# Fitting a helical minibinder to an archaeal DUF697 protein

Covering a broad surface of protein helices poses a chemical problem: nonpolar side chains must fit closely enough to exclude water, without stranding the charges and hydrogen-bonding groups among them. Here the surface belonged to a DUF697 domain-containing protein from a Candidatus Bathyarchaeota archaeon, and the binder had 66 residues. All structures and binding outcomes below were computed, and none was measured in an assay.

Target sequence: MEELELARKRLMEKLHASPEIAPPVRQAFEMLAGATVGHRISKYGVKFGLVPALKATGVPMLRDYADQISRGIVGGISAALLFALRGKWSRIIAWGALFENVEAAINYIEAMIPV

Starting binder: DELEEIAKYMTEIAEELFELIKIAEKELEKKGLGDDPENKPKLKVALLMALKFLKIAQAGEAIALQ

Predicted complex (target, then binder):
């Protein structure tokens, strides 16, 4: 448990130490606003779009792990967009979506372990 | 280069995510739950999530080195 908490702390520190994706937007307000938009797009897109679609397939693995699979998909897309997008706000939004999915992955991994 | 920095960032995130999974697996083994049928699919799903991040980071790193 202590080792797990240290690993989570290291990962969150690296995630919060955002790269110089958009240096002119390091101001706290712009980062907060754009990252929040990306975070909400990812959260609601997974909840109301991908999860219902995967559950509708009827495939047991997709149905049972729809949220986690959706997070992998959206997280991967968000990561790819950081390479592809050049606009300030689109990159901040993509980063917020990536952040949300890494957080979801961390929470899933930690939830596996009984307290 | 901007792409190189992003690739490094993503590689570090992916590596830490794999390490977190490895530690979680060790914690489950300590509790005698490593072979629990409920936990094997969960670990596989977590590995698949982390693998996607790593593959994107590797692709980005390859592009940055061109």
């Amino acid at each position: 448990m202590e080792e797990l908490e240290l690993a989570r702390k290291r990962l969150m520190e690296k995630l919060h130490a955002s790269p110089e994706i958009a240096p002119p937007v390091r101001q706290a307000f712009e980062m907060l606003a754009g990252a929040t938009v990306g975070h909400r797009i990812s959260k609601y897109g997974v909840k109301f779009g991908l999860v219902p679609a995967l559950k509708a397939t009827g495939v047991p693995m997709l149905r049972d792990y729809a949220d986690q699979i959706s997070r992998g998909i959206v997280g991967g897309i968000s990561a790819a967009l950081l390479f592809a997008l050049r606009g300030k706000w689109s990159r901040i939004i993509a980063w917020g979506a990536l952040f949300e999915n890494v957080e979801a992955a961390i929470n899933y991994i930690e939830a596996m372990i009984p307290v | 280069d901007e792409l190189e920095e992003i690739a490094k960032y993503m590689t570090e995130i992916a590596e830490e995510l794999f390490e977190l999974i490895k530690i979680a697996e060790k914690e489950l083994e300590k509790k005698g739950l490593g072979d629990d049928p409920e936990n094997k699919p969960k670990l596989k799903v977590a590995l698949l999530m982390a693998l996607k991040f790593l593959k994107i980071a590797q692709a980005g790193e390859a592009i940055a080195l061109q």

Each variant was built from the best design so far, the baseline, and compared with it. Edits always refer to the binder.

## Ala24Ile and Ile56Met

Ala24, in the first helix, touched target Ile113, while Ile56, in the second, lay against target Gly76, Ala79 and Phe83. Together the edits were predicted to weaken binding greatly. No reliable binding arrangement emerged. Either longer side chain may have crowded its site.

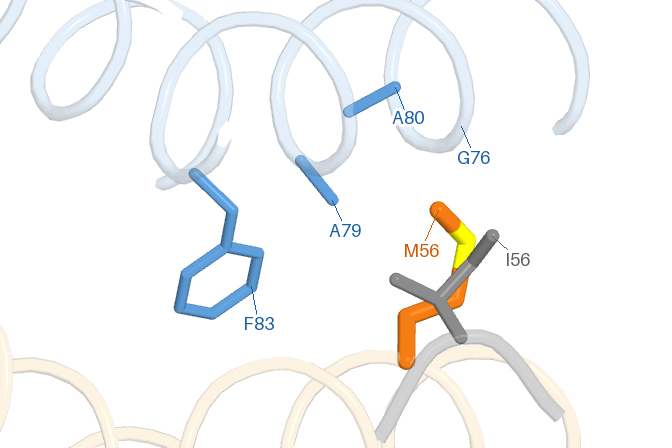
Ile56Met near target Gly76, Ala79 and Phe83, with the old side chain gray, the new one orange and target residues blue. Dashes in these pictures mark polar contacts in a single prediction; a bond that most other predictions lack is treated as absent in the text.

## Glu2Arg and Ile56Val

Glu2, at the start of the first helix, formed a salt bridge with target Arg91, and Ile56 met target Gly76, Ala79 and Phe83. The modelled interface was better, and this variant became the baseline. Arg2 reached target Glu20, though it also brought like charge near Arg91. Val56 contacted target Ala79, Ala80 and Phe83. A compact side chain may suit this alanine-lined patch, but neither edit was tested alone.

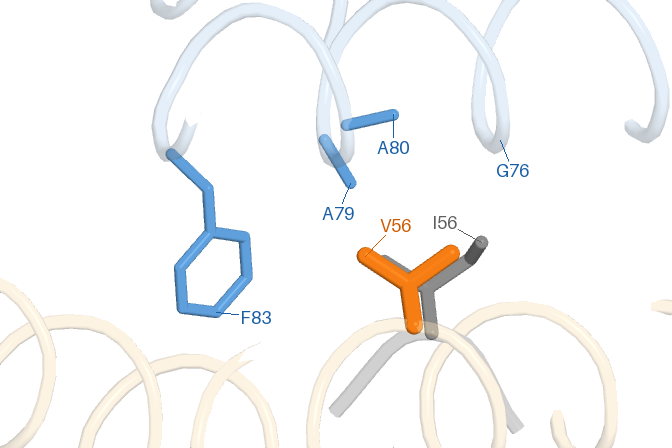
Ile56Val near target Gly76, Ala79, Ala80 and Phe83.

## Glu5Leu and Leu20Phe

Glu5 sat near the like charge of target Glu20. Leu20, further along the first helix, met target Leu4, Ala7, Ile106 and Ile109. The predicted consequence was poorer binding. Leu5 only grazed target Pro19. Phe20 added target Arg8 and Glu110, but binder Leu17, Lys42 and Ala46 lost contacts, suggesting that the rigid ring disturbed the wider fit.

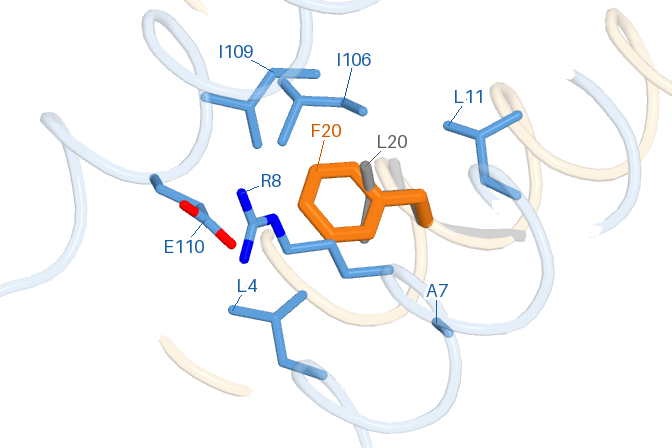
Leu20Phe among target Leu4, Ala7, Arg8, Ile106, Ile109 and Glu110.

## Met10Gln and Lys42Arg

Met10 contacted target Ala79, Phe83 and Leu98. Lys42, in the second helix, lay against target Tyr108 and Met112, its backbone hydrogen-bonding to the tyrosine. In the model, the changes seemed to hurt badly, leaving the binder's placement uncertain. Burying glutamine's polar amide among nonpolar groups was a plausible cause.

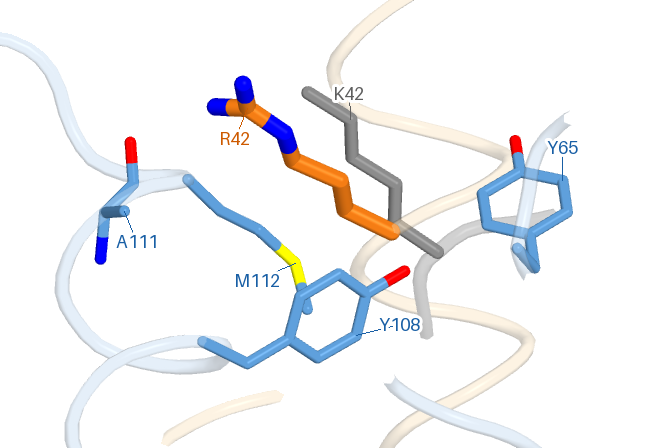
Lys42Arg near target Tyr108 and Met112, with the variant laid onto the earlier pose.

## Val45Ile and Leu48Phe

In the second helix, Val45 touched target Tyr65 and Gln68, while Leu48 had no steady partner. This pair improved predicted binding and was carried forward. Ile45 additionally reached target Met61, Ile69 and Tyr108, and Phe48 settled against target Ile69 and Gly72. Glycine leaves a helix backbone exposed, which probably offered the ring a flat resting place.

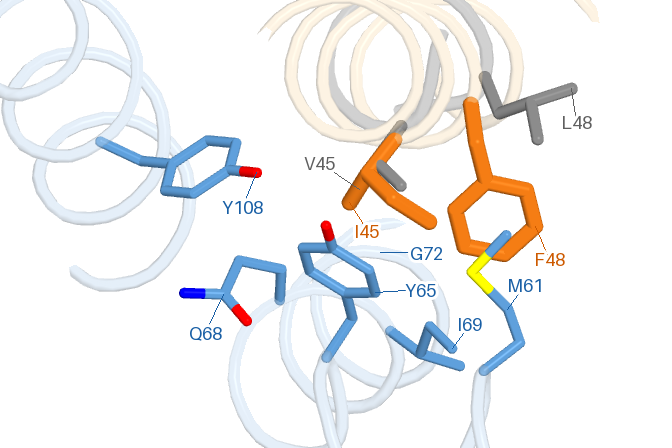
Val45Ile and Leu48Phe near target Met61, Tyr65, Gln68, Ile69, Gly72 and Tyr108.

## Tyr9Thr and Ile21Met

Tyr9 hydrogen-bonded to target Trp95 and the backbone of Leu15, and lay against target Leu15, Ser18 and Pro19. Ile21 touched target Ile109. The edits sharply weakened predicted binding, and no dependable complex was found. Threonine retains a hydroxyl but was probably too short to stand in for tyrosine.

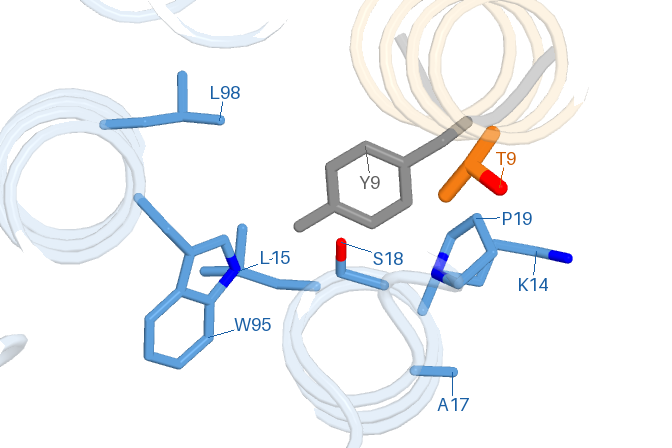
Tyr9Thr near target Leu15, Ser18, Pro19 and Trp95, with the variant laid onto the earlier pose.

## Glu12Gly and Leu43Trp

Glu12 formed a salt bridge with target Lys14, and Leu43 touched target Met112. The computed interface was far worse than the baseline's. Gly12 scarcely reached the lysine, Trp43 found no partner beyond the methionine, and binder Ala46 lost target Tyr108. Besides removing the charge pair, glycine may have loosened the first helix.

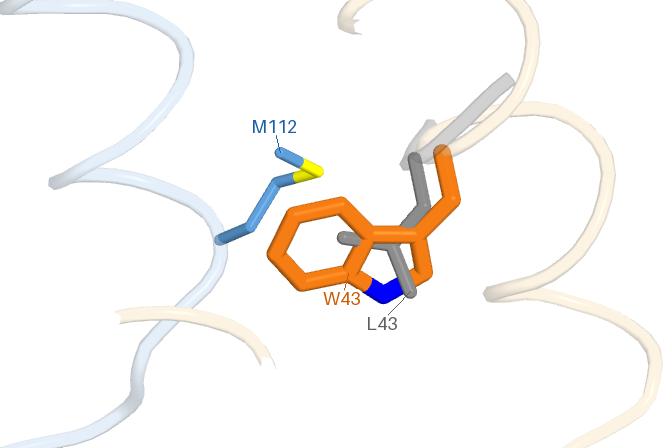
Leu43Trp beside target Met112.

## Tyr9Lys, Glu16Lys, Ile45Ala and Phe48Lys

Tyr9 bonded to target Leu15 and Trp95, Glu16 paired with target Arg10, and Ile45 and Phe48 covered the region around target Ile69. The expected result was much poorer binding, with no trustworthy placement. Lysines replaced aromatic contacts and reversed a favorable charge, so several causes were possible.

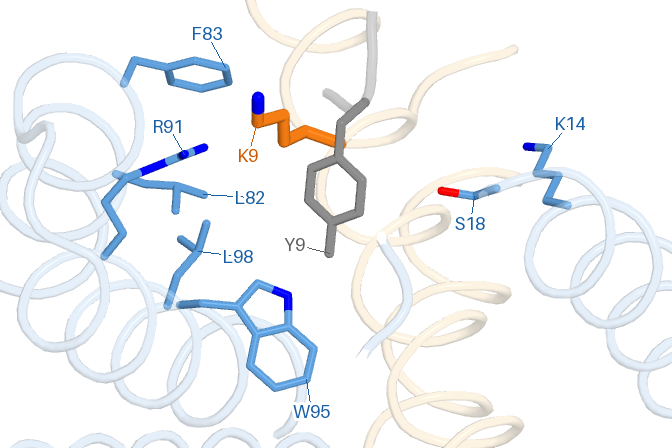
Tyr9Lys with target Lys14, Ser18, Phe83, Arg91 and Trp95.

## Leu3Glu and Tyr9Leu

Leu3 touched target Phe83, and Tyr9 linked target Leu15 and Trp95. These changes appeared very damaging in the prediction. Glu3 only brushed target Phe83 and Arg91, while Leu9 retained just target Ser18. Leucine cannot make tyrosine's side-chain hydrogen bonds, so nonpolar bulk alone was probably insufficient.

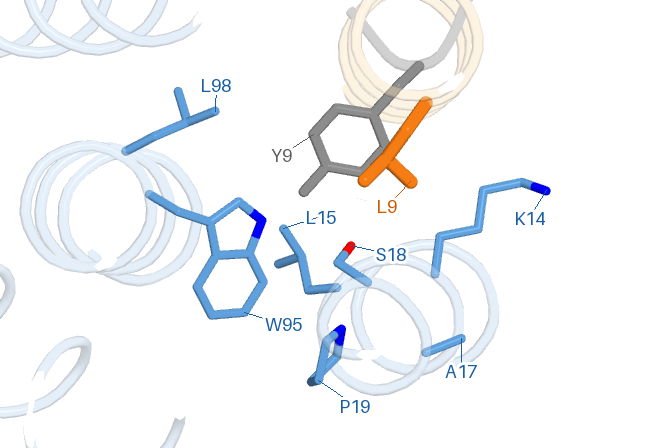
Tyr9Leu near target Leu15, Ser18, Pro19 and Trp95.

## Glu19His, Leu20Met, Ala24Leu and Glu27Lys

Glu19 lay near the like charge of target Glu3, Leu20 between target Leu4 and Ile109, and Ala24 against target Ile113. Glu27 hydrogen-bonded to the backbone of target Met1. This combination worsened modelled binding greatly, and the binder shifted. His19 bonded to target Arg10, but Lys27 lost its hydrogen bond and binder Ile6 left target Leu82 and Phe83. Leu24 took over target Ile106 and Ile109 from position 20, suggesting that its bulk displaced the helix.

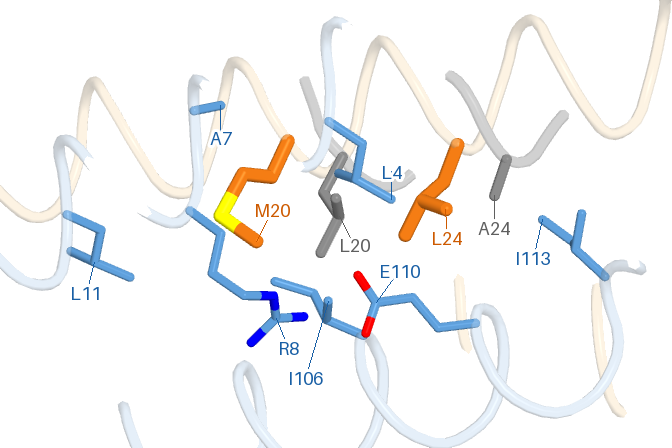
Leu20Met and Ala24Leu near target Leu4, Ala7, Arg8, Ile106 and Glu110, with the old binder laid onto the new pose.

## Glu12Phe and Glu27Lys

Glu12 paired with target Lys14, and Glu27 with the backbone of target Met1. The edits were predicted to weaken binding severely. Phe12 found no lasting partner, Lys27 touched target Ile113 and Pro114 instead of Met1, and binder Tyr9 lost target Leu15 and Ser18. Both carboxylates had supplied polar links that their replacements apparently could not.

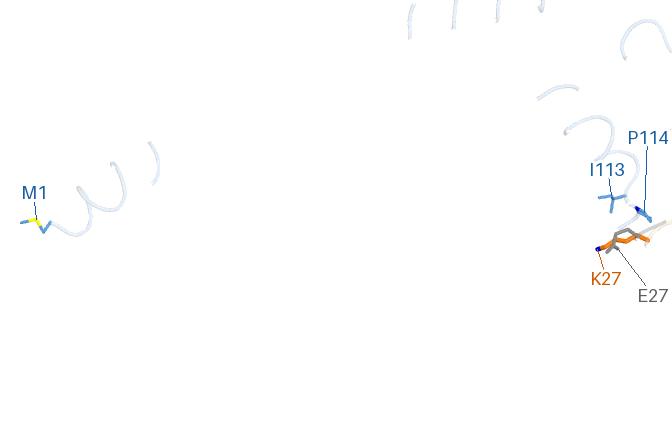
Glu27Lys near target Met1, Ile113 and Pro114.

## Leu20Met and Phe53Ile

Leu20 met target Leu4, Ala7, Ile106 and Ile109, while Phe53, in the second helix, touched target Gly75, Leu98 and Val102. The predicted interface was better, making this the baseline. Met20 kept leucine's partners and added target Arg8, perhaps because a flexible chain fitted where a ring had not. Ile53 retained only target Leu98, so the contacts did not fully explain the gain.

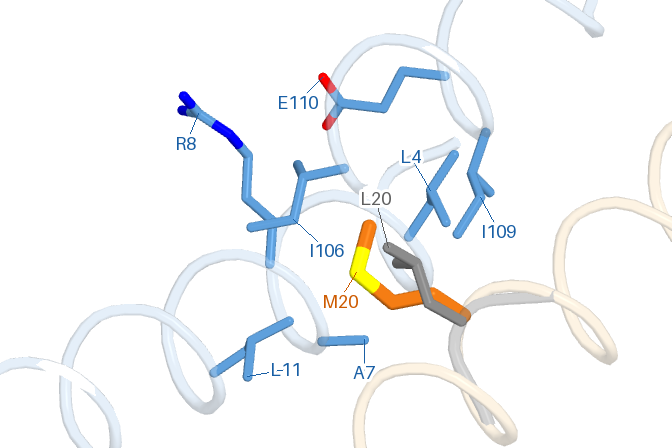
Leu20Met among target Leu4, Ala7, Arg8, Ile106 and Ile109.

## Ile13Lys and Ile23Phe

Ile13, midway along the first helix, contacted target Leu11, Leu15 and Val102, and Ile23 touched target Glu3 and Leu4. The computed consequence was a large loss of binding, with no convincing complex. Lys13 would have placed a charge in a nonpolar site, a likely penalty.

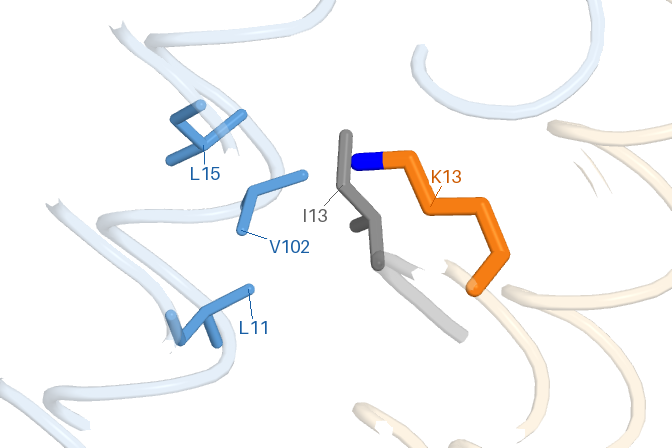
Ile13Lys near target Leu11, Leu15 and Val102, with the variant laid onto the earlier pose.

## Phe48Met and Lys52His

Phe48 covered target Ile69 and Gly72, and Lys52 also touched that glycine. The changes seemed to hurt predicted binding greatly. His52 met target Gly76, but Met48 made no stable contact, and binder Ile45 lost target Ile69. Like leucine before it, methionine failed to engage this patch, supporting a role for the ring.

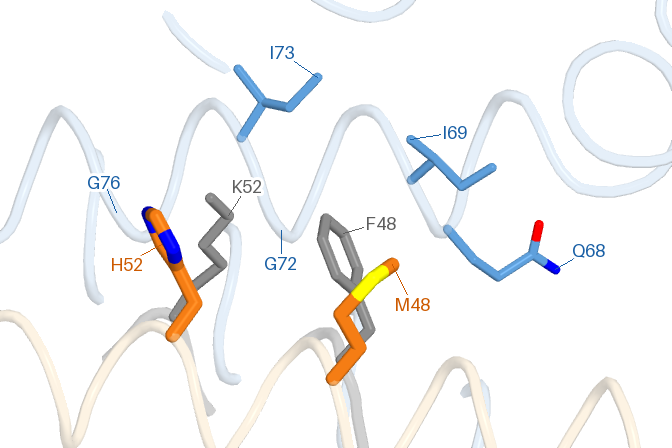
Phe48Met and Lys52His near target Ile69, Gly72 and Gly76.

## Leu3Phe and Lys52Arg

Leu3 lay against target Phe83, and Lys52 against target Gly72. This pair left modelled binding much worse. Phe3 gained no new partner, Arg52 merely skimmed target Gly72 and Gly76, and binder Glu27, Lys31 and Ile45 lost contacts. The added bulk may have unsettled the fit.

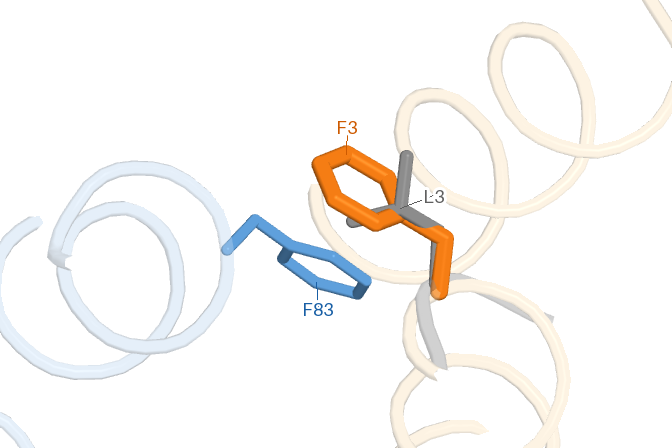
Leu3Phe beside target Phe83.

## Tyr9Glu, Glu16Leu, Leu17Met and Glu38Ala

Tyr9 bonded to target Leu15 and Trp95, Glu16 paired with target Arg10, Leu17 touched target Leu11, and Glu38 grazed target Tyr65. The edits were expected to weaken binding drastically, and the model could not place the binder reliably. Losing the tyrosine and the salt bridge together was the likeliest explanation.

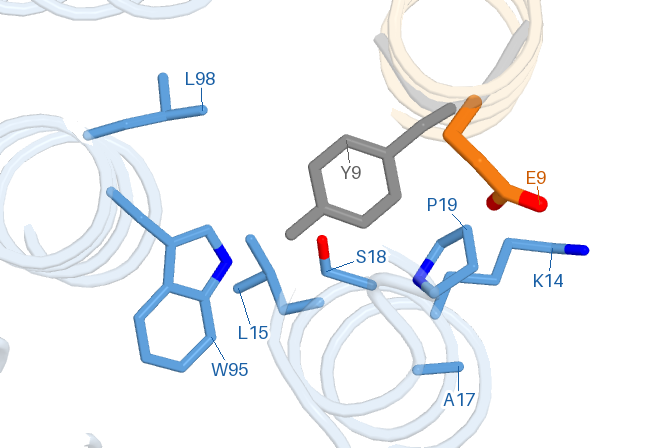
Tyr9Glu near target Leu15, Ser18 and Trp95, with the variant laid onto the earlier pose.

## Leu3Asp, Met10Leu, Ile45Ala and Lys52Ser

Leu3 touched target Phe83, and Met10 met target Ala79, Leu82 and Phe83. Ile45 spanned target Met61, Tyr65, Gln68, Ile69 and Tyr108, while Lys52 touched target Gly72. The computed interface was better than the baseline's, and all four edits were kept. Asp3 still touched the phenylalanine, and Leu10 retained it and the alanine. Ala45 kept only target Gln68 and Tyr108, but binder Met49 now also reached that tyrosine. Ser52 hydrogen-bonded to the backbone of target Gly72. Smaller side chains may have let the second helix seat more closely, though no edit could be credited alone.

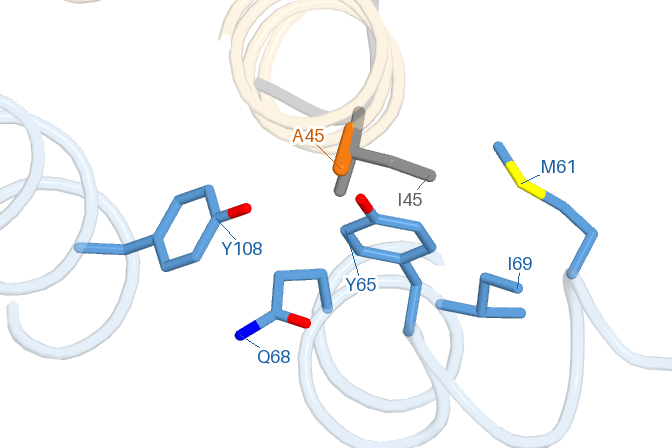
Ile45Ala near target Met61, Tyr65, Gln68, Ile69 and Tyr108.

## Ile13Val and Glu27Phe

Ile13 contacted target Leu11, Lys14, Leu15 and Val102, and Glu27 bonded to the backbone of target Met1. The predicted effect was much weaker binding. Val13 hardly reached isoleucine's partners, suggesting an underfilled site. Phe27 touched target Met1 and Pro114 but could not replace the hydrogen bond.

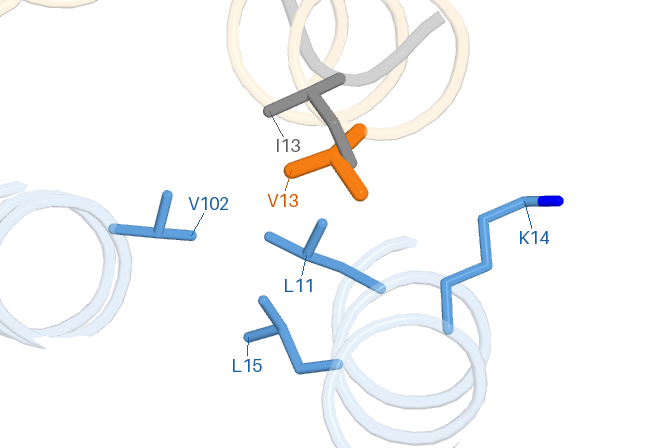
Ile13Val near target Leu11, Lys14, Leu15 and Val102.

## Leu10His and Ala45Leu

Leu10 met target Ala79 and Phe83, and Ala45 met target Gln68 and Tyr108. The changes appeared to hurt greatly in the model, which gave no credible placement. Histidine, like glutamine earlier, probably brought unwelcome polarity to position 10, although Leu45 may have contributed.

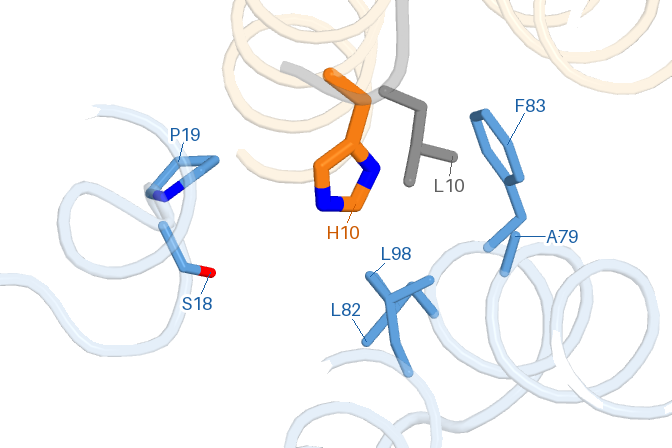
Leu10His near target Ala79, Leu82 and Phe83, with the variant laid onto the earlier pose.

## What the target favored

The best design came from the variant with Leu3Asp, Met10Leu, Ile45Ala and Lys52Ser, and also carried Glu2Arg, Leu20Met, Leu48Phe, Phe53Ile and Ile56Val. Its interface was confidently modelled, and its predicted binding was far better than the starting binder's.

Final binder: DRDEEIAKYLTEIAEELFEMIKIAEKELEKKGLGDDPENKPKLKAALFMALSILKVAQAGEAIALQ

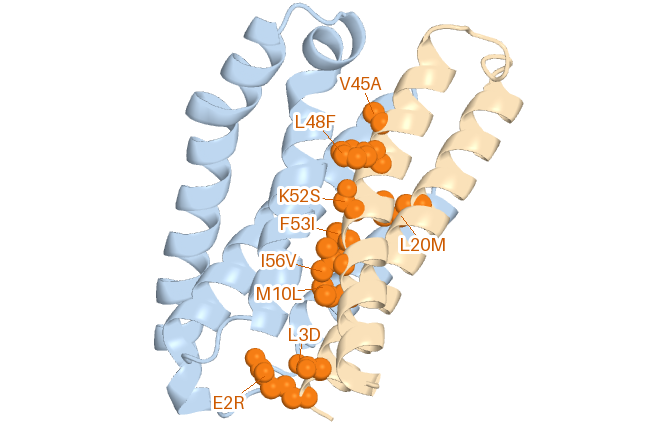
The final complex, with the target pale blue, the binder pale orange and side chains differing from the start as orange spheres.

Because edits came in groups, preferences at single positions remained inferences. Along the first helix, the predictions favored tyrosine at 9 for hydrogen bonds to target Leu15 and Trp95, leucine or methionine at 10 beside target Phe83, and isoleucine at 13 against target Leu11 and Leu15. Position 20 suited a nonaromatic, nonpolar chain, and 24 a small one. Glutamates at 12, 16 and 27 offered polar links to target Lys14, Arg10 and the Met1 backbone, although the first was not evident in the final model.

Along the second helix, the predictions favored phenylalanine at 48 over target Ile69 and Gly72, serine at 52 to bond with that glycine's backbone, and compact nonpolar residues at 53 and 56. Position 45 accepted alanine, valine or isoleucine. They argued against replacing Tyr9, putting polar groups at 10 or 13, removing those glutamates, and adding bulk at 24 or 56.